Side-chain replacements in a minibinder against 7-cyano-7-deazaguanine reductase

The target is the NADPH-dependent 7-cyano-7-deazaguanine reductase of an unclassified Elusimicrobiota bacterium: MTNDEKSKLSRKGLDVRLPEMDVFPNLFPGYRVTLSVPEYTSLCPKTGQPDFGTLTLAYVPGRWCVELKSFKLYIHAYRNVGISYENAVNRVLRDFVRACRPKWACLKGEFTPRGGIRSVVEAESGRRPKGFTRRSEVL

The starting design is a minibinder of 64 residues: QVYTPAEREVADRVKDEQRRRAEEAGIELSEDELPQPRHARAMLRALGGDPQLAEQALLEMLPQ

Predicted complex (target, then binder):
């Protein structure tokens, strides 16, 4: 594979047009939302074969919460996208942050093994809330 | 995804006002901090489609 082909492959999937996520106003401070997507599917950028995984998104809302049906449709669109695990996790987090503007967000992708290797990719945006205290941490 | 003229206009009016306030305060704003049509849609839906209420609510939610 030439250097030019490697460069194009490394960016695959980052700019494909996808459905937009909708949001709604958040009315409460001081809580965290966790969303699990156990049926993530995208295409291997080299072979076009399907890749599978589970995405787990955790965020502390700022002014907005993500509307779940639109989030599902956004994630589902990846089934037609050639994209690496690394690019997928980072793109999903980037697009989520642009739409939802959370105080903090973290996305973990856990992908089914290939060639005996299981990949886990984690990305984080924002600062973990300082002073945010769960009941167990106070006690 | 297609946004209505009202959704675009609400976002644009809030952007213009926020830029004006930032200039008066000597503050730099990035485009990432300005409301987009998706945020105007969300606020219009929450407030019964009233563009003046949605504009006011968006201005009250943004950094100021």
């Amino acid at each position: 594979m030439t250097n030019d082909e490697k460069s194009k492959l490394s960016r695959k999937g980052l700019d494909v047009r996808l459905p937009e996520m909708d949001v709604f106003p958040n009315l409460f401070p001081g809580y965290r939302v966790t969303l699990s997507v156990p049926e993530y599917t995208s295409l291997c950028p080299k072979t076009g074969q399907p890749d599978f995984g589970t995405l787990t998104l955790a965020y502390v809302p700022g002014r907005w919460c993500v509307e779940l049906k639109s989030f599902k449709l956004y994630i589902h669109a990846y089934r037609n996208v050639g994209i690496s695990y690394e690019n997928a996790v980072n793109r999903v987090l980037r697009d989520f942050v642009r739409a939802c503007r959370p105080k903090w967000a973290c996305l973990k992708g856990e992908f089914t093994p290939r060639g005996g290797i299981r990949s886990v990719v984690e990305a984080e945006s924002g600062r973990r809330p300082k002073g945010f205290t769960r009941r167990s941490e106070v006690l | 995804q297609v946004y209505t003229p009202a959704e675009r206009e609400v976002a644009d009016r809030v952007k213009d006002e926020q830029r004006r306030r930032a200039e008066e305060a000597g503050i730099e704003l990035s485009e990432d901090e300005l409301p987009q049509p998706r945020h105007a849609r969300a606020m219009l839906r929450a407030l019964g489609g009233d563009p003046q209420l949605a504009e006011q609510a968006l201005l009250e939610m943004l950094p100021q």

The site on the target consists of V23, F24, P25 and W64 in strands, R98 and A99 in a helix, and E20, M21, D22, R63 and R101 in loops. It thus offers nonpolar surface alongside both acidic and basic side chains. The binder meets it with helices 2 and 3, the loop before helix 2, and its N-terminus. All structures and outcomes here are computed predictions, and none has been measured in an experiment.

The first variant carries R38→S in binder helix 2. The arginine forms a salt bridge with target E20, hydrogen-bonds to the backbone of target M21 and rests against target A99. The variant ranks far worse than the starting design and cannot be placed on the target with confidence. Serine is short and uncharged, so it probably cannot supply any of these interactions.

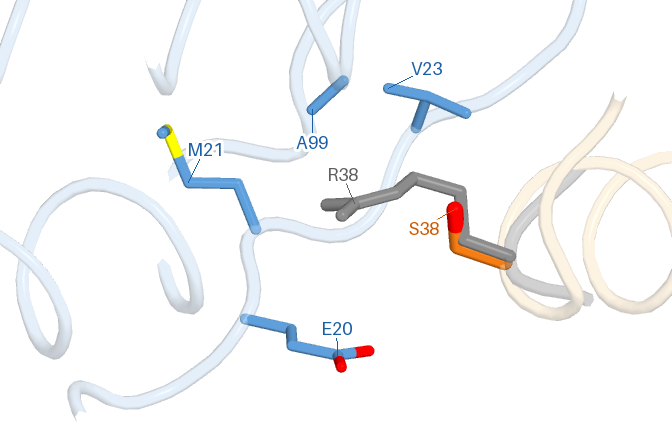
R38→S beside target E20, M21, V23 and A99, with the old side chain gray, the new one orange and target residues blue. Here and below, any dashes link polar atoms that lie close in one sampled model; the text follows the consensus of the predictions, so the two can differ.

Y3→M replaces a tyrosine in the binder's N-terminal loop that lies against target E20 and hydrogen-bonds to it. Predicted affinity decreases. Methionine finds no stable contact, although binder R41 now pairs with target E20. The loss of the tyrosine's ring and hydrogen-bonding hydroxyl is a likely cause.

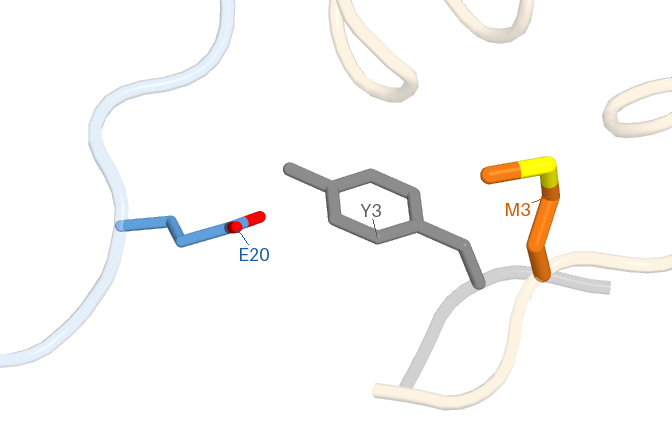
Y3→M with target E20.

Q1→N and E33→Q change two binder loop residues together. Q1 touches target E20, and E33 has a backbone hydrogen bond with target R101. The pair is predicted to be tolerated, ranking about level with the starting design, which is retained. Binder N1 keeps its contact, while Q33 only grazes target R101, suggesting that this backbone bond matters little.

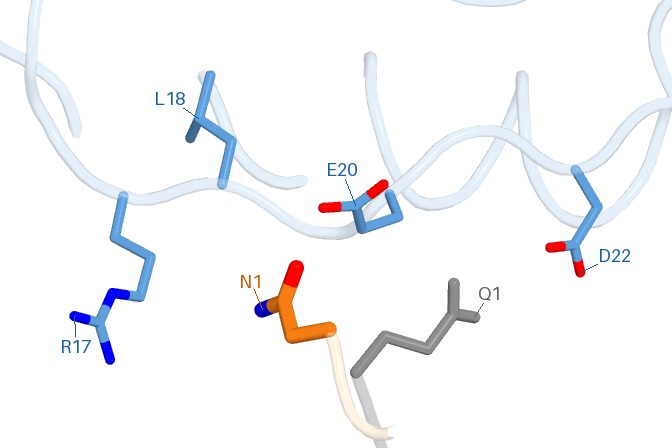
Q1→N with target R17, L18, E20 and D22.

Q36→E lies in the loop before binder helix 2, where the glutamine makes only glancing contact with target R101. This variant ranks better and becomes the best design so far. The glutamate lies against target R98 and forms salt bridges with both it and target R101. Adding a negative charge at nearly constant size probably explains the gain, even though binder R38 now sits near the like charge of target R98 and binder M61 loses a backbone hydrogen bond to target R63.

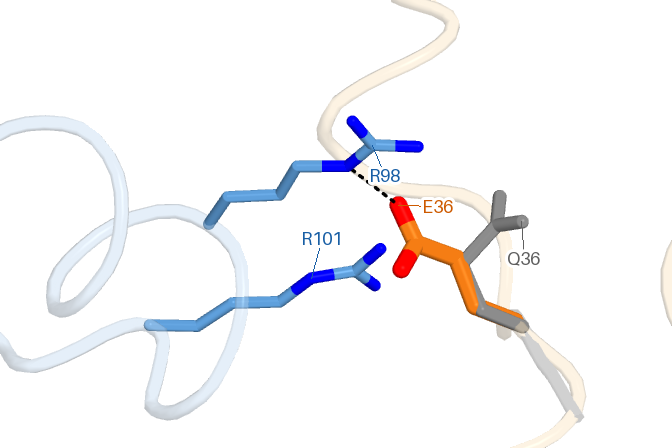
Q36→E with target R98 and R101.

The next variant combines E33→W in the loop with H39→F in helix 2. Binder E33 has its backbone bond to target R101, while H39 sits against target W64 and R101 and hydrogen-bonds to the backbone of target A99. The variant comes out far behind in the prediction. The tryptophan hardly reaches target R101, and the phenylalanine touches target V23, W64 and R101 but cannot make the hydrogen bond. The salt bridges from binder E36 to target R98 and from binder R38 to target E20 also disappear. Either replacement could be responsible.

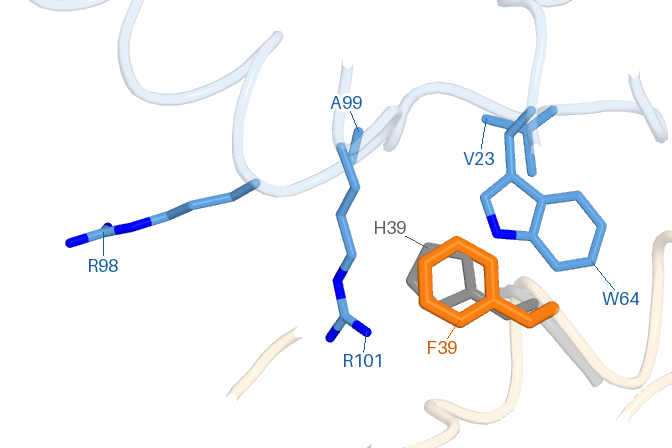
H39→F among target V23, W64, R98, A99 and R101.

E36→D and M61→F alter the loop glutamate that bridges target R98 and R101 and a helix 3 methionine that contacts target R63 and W64. The variant ranks worse than the best design so far. Aspartate loses the salt bridges, plausibly because it is one carbon shorter. Phenylalanine keeps the methionine's contacts and regains the backbone bond to target R63, and binder R45 pairs with target D22. The lost bridges may contribute to the decline, but this variant cannot separate the two replacements.

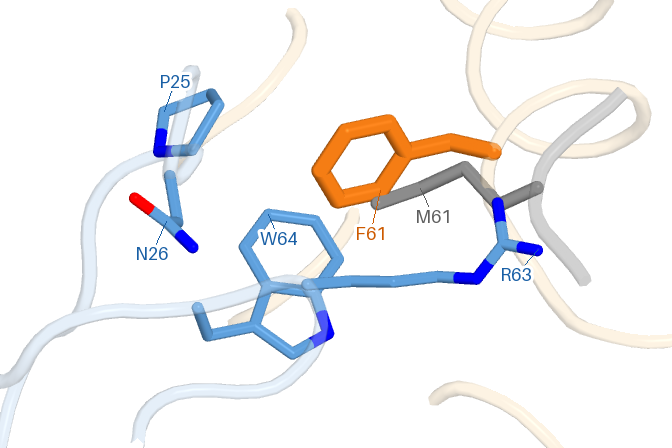
M61→F with target P25, N26, R63 and W64.

H39→L changes only the helix 2 histidine, which touches target W64 and R101 and bonds to the backbone of target A99. It is predicted to be severely damaging, and no reliable binding arrangement emerges. Leucine is branched and nonpolar, so it probably reproduces neither the flat shape nor the polar contact of the histidine ring.

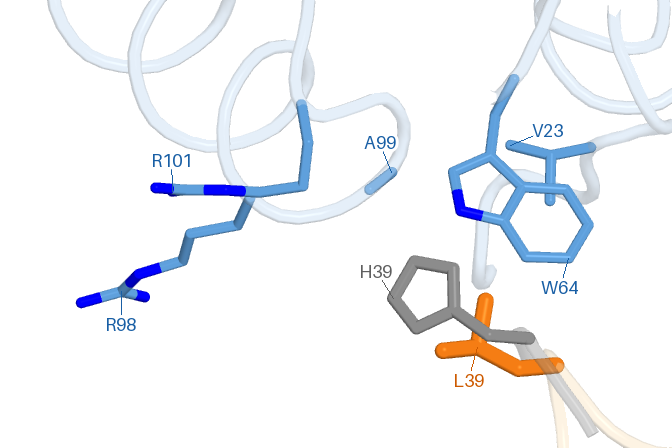
H39→L among target V23, W64, R98, A99 and R101.

P63→S replaces a proline in binder helix 3 that has no lasting contact with the target. Predicted affinity increases, and the serine is carried forward with E36. It makes no stable contact either, but others shift. Binder R45 pairs with target D22, binder Q1 bonds to the backbone of target E20, and binder M61 recovers its backbone bond to target R63, while binder E33 loses its bond to target R101. Proline restricts the backbone and lacks an amide hydrogen, so removing it may let the helix end settle more favorably.

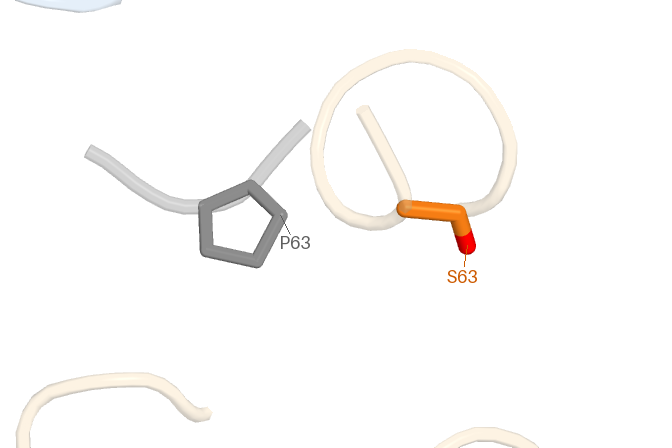
P63→S, with the old binder laid onto the new pose and no target residue near enough to draw.

Q1→S at the N-terminus comes together with L47→H in helix 2. Binder Q1 touches target E20 and bonds to its backbone, whereas L47 has no consistent partner on the target. The variant comes out ahead in the prediction, and both replacements join the best design so far. Neither new residue holds a target contact, though binder L62 gains a backbone hydrogen bond to target R63. The contacts do not clearly explain the gain, and neither replacement can be credited alone.

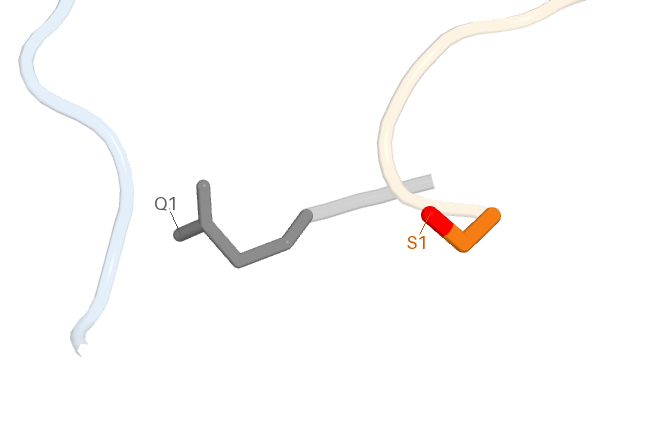
Q1→S, with the old binder overlaid on the new pose and no target residue within drawing range.

L34→E in the loop and L62→D in helix 3 exchange leucines for acids. Binder L34 has a backbone bond with target R101, and L62 has one with target R63, which it also leans against. The variant ranks worse. The glutamate keeps its backbone bond, while the aspartate trades the leucine's contacts for a salt bridge with target R63. A new charge pair may not repay the loss of leucine packing, though the cost could arise at either position.

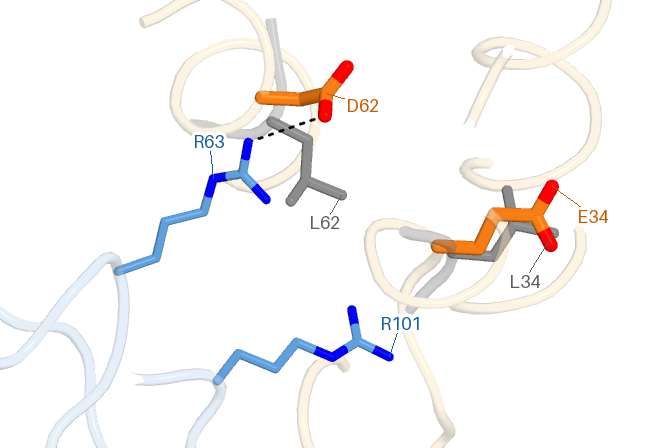
L62→D and L34→E with target R63 and R101.

D32→Q removes a charge from a binder loop residue that has a backbone hydrogen bond with target R101. Predicted affinity is essentially unchanged, and the replacement is not kept. The bond persists, as is reasonable for a contact made through the main chain.

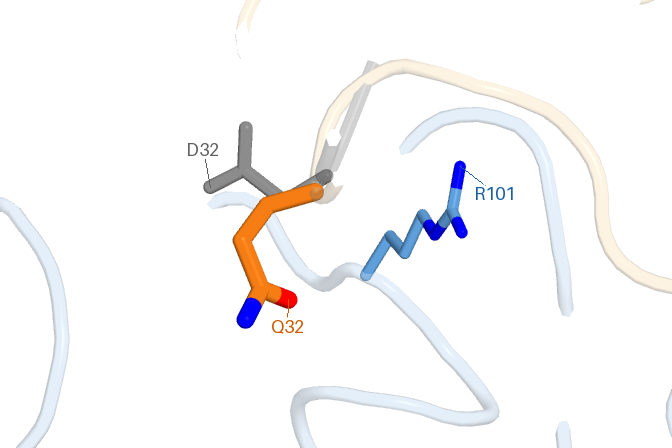
D32→Q with target R101.

M61→F now appears alone, at a helix 3 position that contacts target P25, R63 and W64 and has a backbone bond to that arginine. Predicted affinity decreases. Phenylalanine preserves all of these contacts, but binder M43 no longer touches target W64. The rigid, bulky ring may disturb the neighboring packing around the tryptophan.

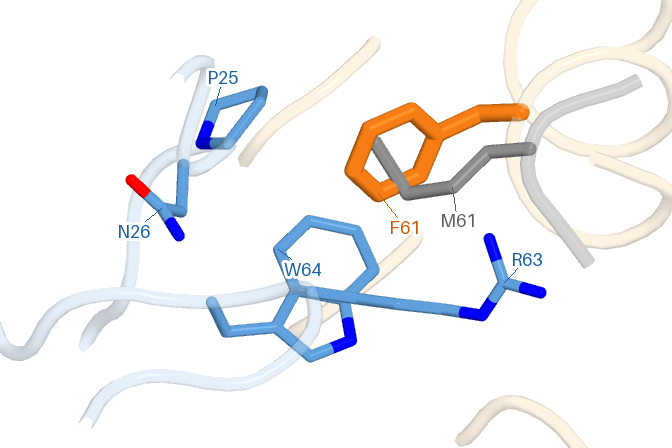
M61→F beside target P25, N26, R63 and W64.

M61→K replaces the same methionine, lying against target P25, R63 and W64, with a charged residue. It is predicted to be tolerated, with no clear change in rank, so methionine stays. Lysine keeps the contacts and adds a hydrogen bond to the backbone of target N26, while binder L62 loses its packing against target R63. A long, flexible chain seems to stand in for methionine better than a ring does.

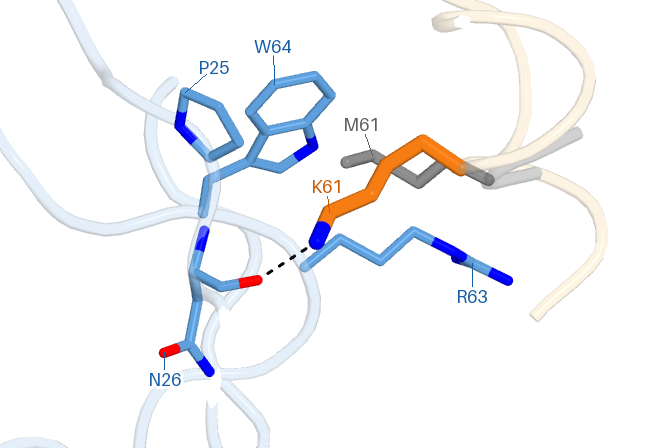
M61→K beside target P25, N26, R63 and W64.

D32→S puts a small side chain at the loop position whose backbone bonds to target R101. The variant ranks about the same, and aspartate is retained. The bond again survives, which supports the idea that the side chain matters little here.

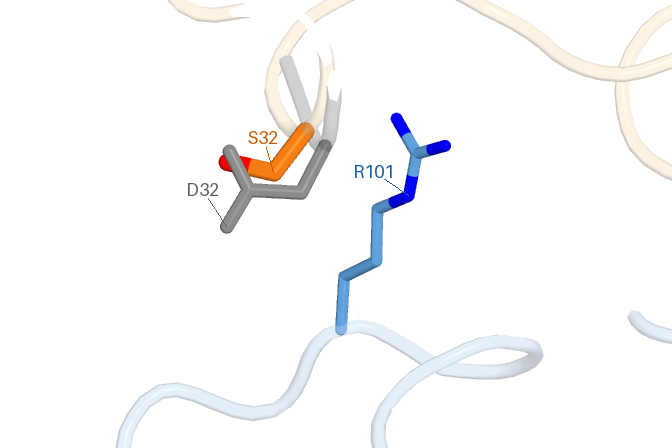
D32→S with target R101.

H39→Y places a larger polar ring in helix 2, where histidine contacts target W64, R101 and the backbone of A99. The variant ranks far worse. Yet tyrosine touches target V23, W64 and R101, and hydrogen-bonds to target R101 and the backbones of target R98 and A99. Other contacts appear too, but binder L34 loses its backbone bond to target R101, and binder E36 loses its packing and salt bridge with target R98. The larger ring probably displaces the adjacent loop, a reminder that added contacts can come at the expense of more useful ones.

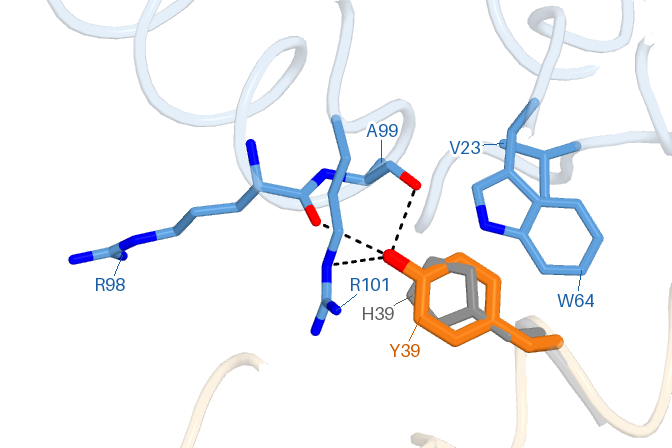
H39→Y among target V23, W64, R98, A99 and R101.

Q64→R changes the binder's C-terminal residue, which has a backbone hydrogen bond with target R63. The variant comes out level in the prediction and is not carried forward. Arginine makes the same bond, so this contact also appears indifferent to the change of side chain.

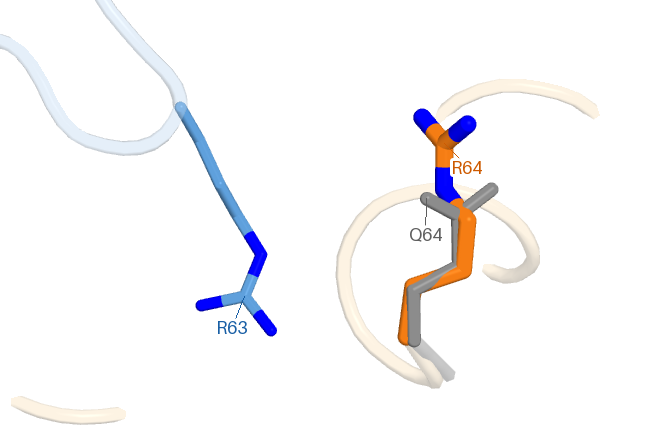
Q64→R with target R63.

The best design overall carries Q1→S, Q36→E, L47→H and P63→S. It ranks far better than the starting design, and its interface is predicted with confidence.

Its sequence is: SVYTPAEREVADRVKDEQRRRAEEAGIELSEDELPEPRHARAMLRAHGGDPQLAEQALLEMLSQ

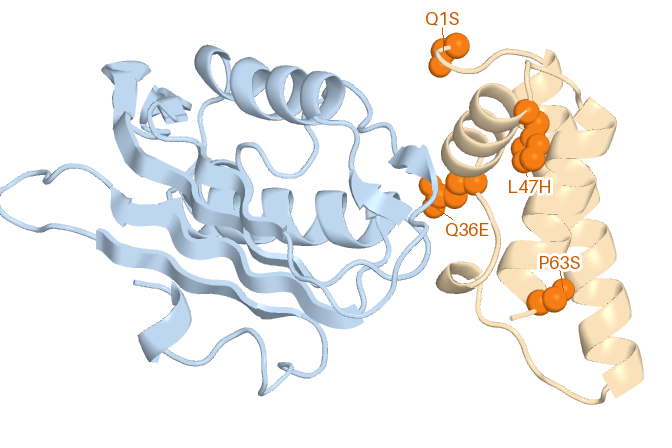
The final complex, with the target pale blue, the binder pale orange and the side chains that differ from the start as orange spheres.

Against this target, the predictions favor a binder that covers the nonpolar patch and matches the charges around it. Binder A42, M43, L58 and M61 cover target V23, P25 and W64, and position 61 does better with flexible methionine or lysine than with phenylalanine. Binder R38 pairs with target E20, and binder R41 and R45 pair with target D22. A glutamate at binder position 36 reaches target R98 and R101, and tyrosine is preferred to methionine at position 3, beside target E20. Position 39 favors histidine, apparently because it combines a compact ring with a hydrogen bond to the backbone of target A99.

At the edges, binder positions 32 and 34 hold target R101, and positions 61, 62 and 64 hold target R63, through backbone bonds. Positions 32 and 64 accept the side chains tried, and binder position 63 favors serine over proline. The predictions argue most strongly against shortening binder R38 to serine or exchanging H39 for leucine or a larger ring, and they also disfavor making binder L34 and L62 acidic together.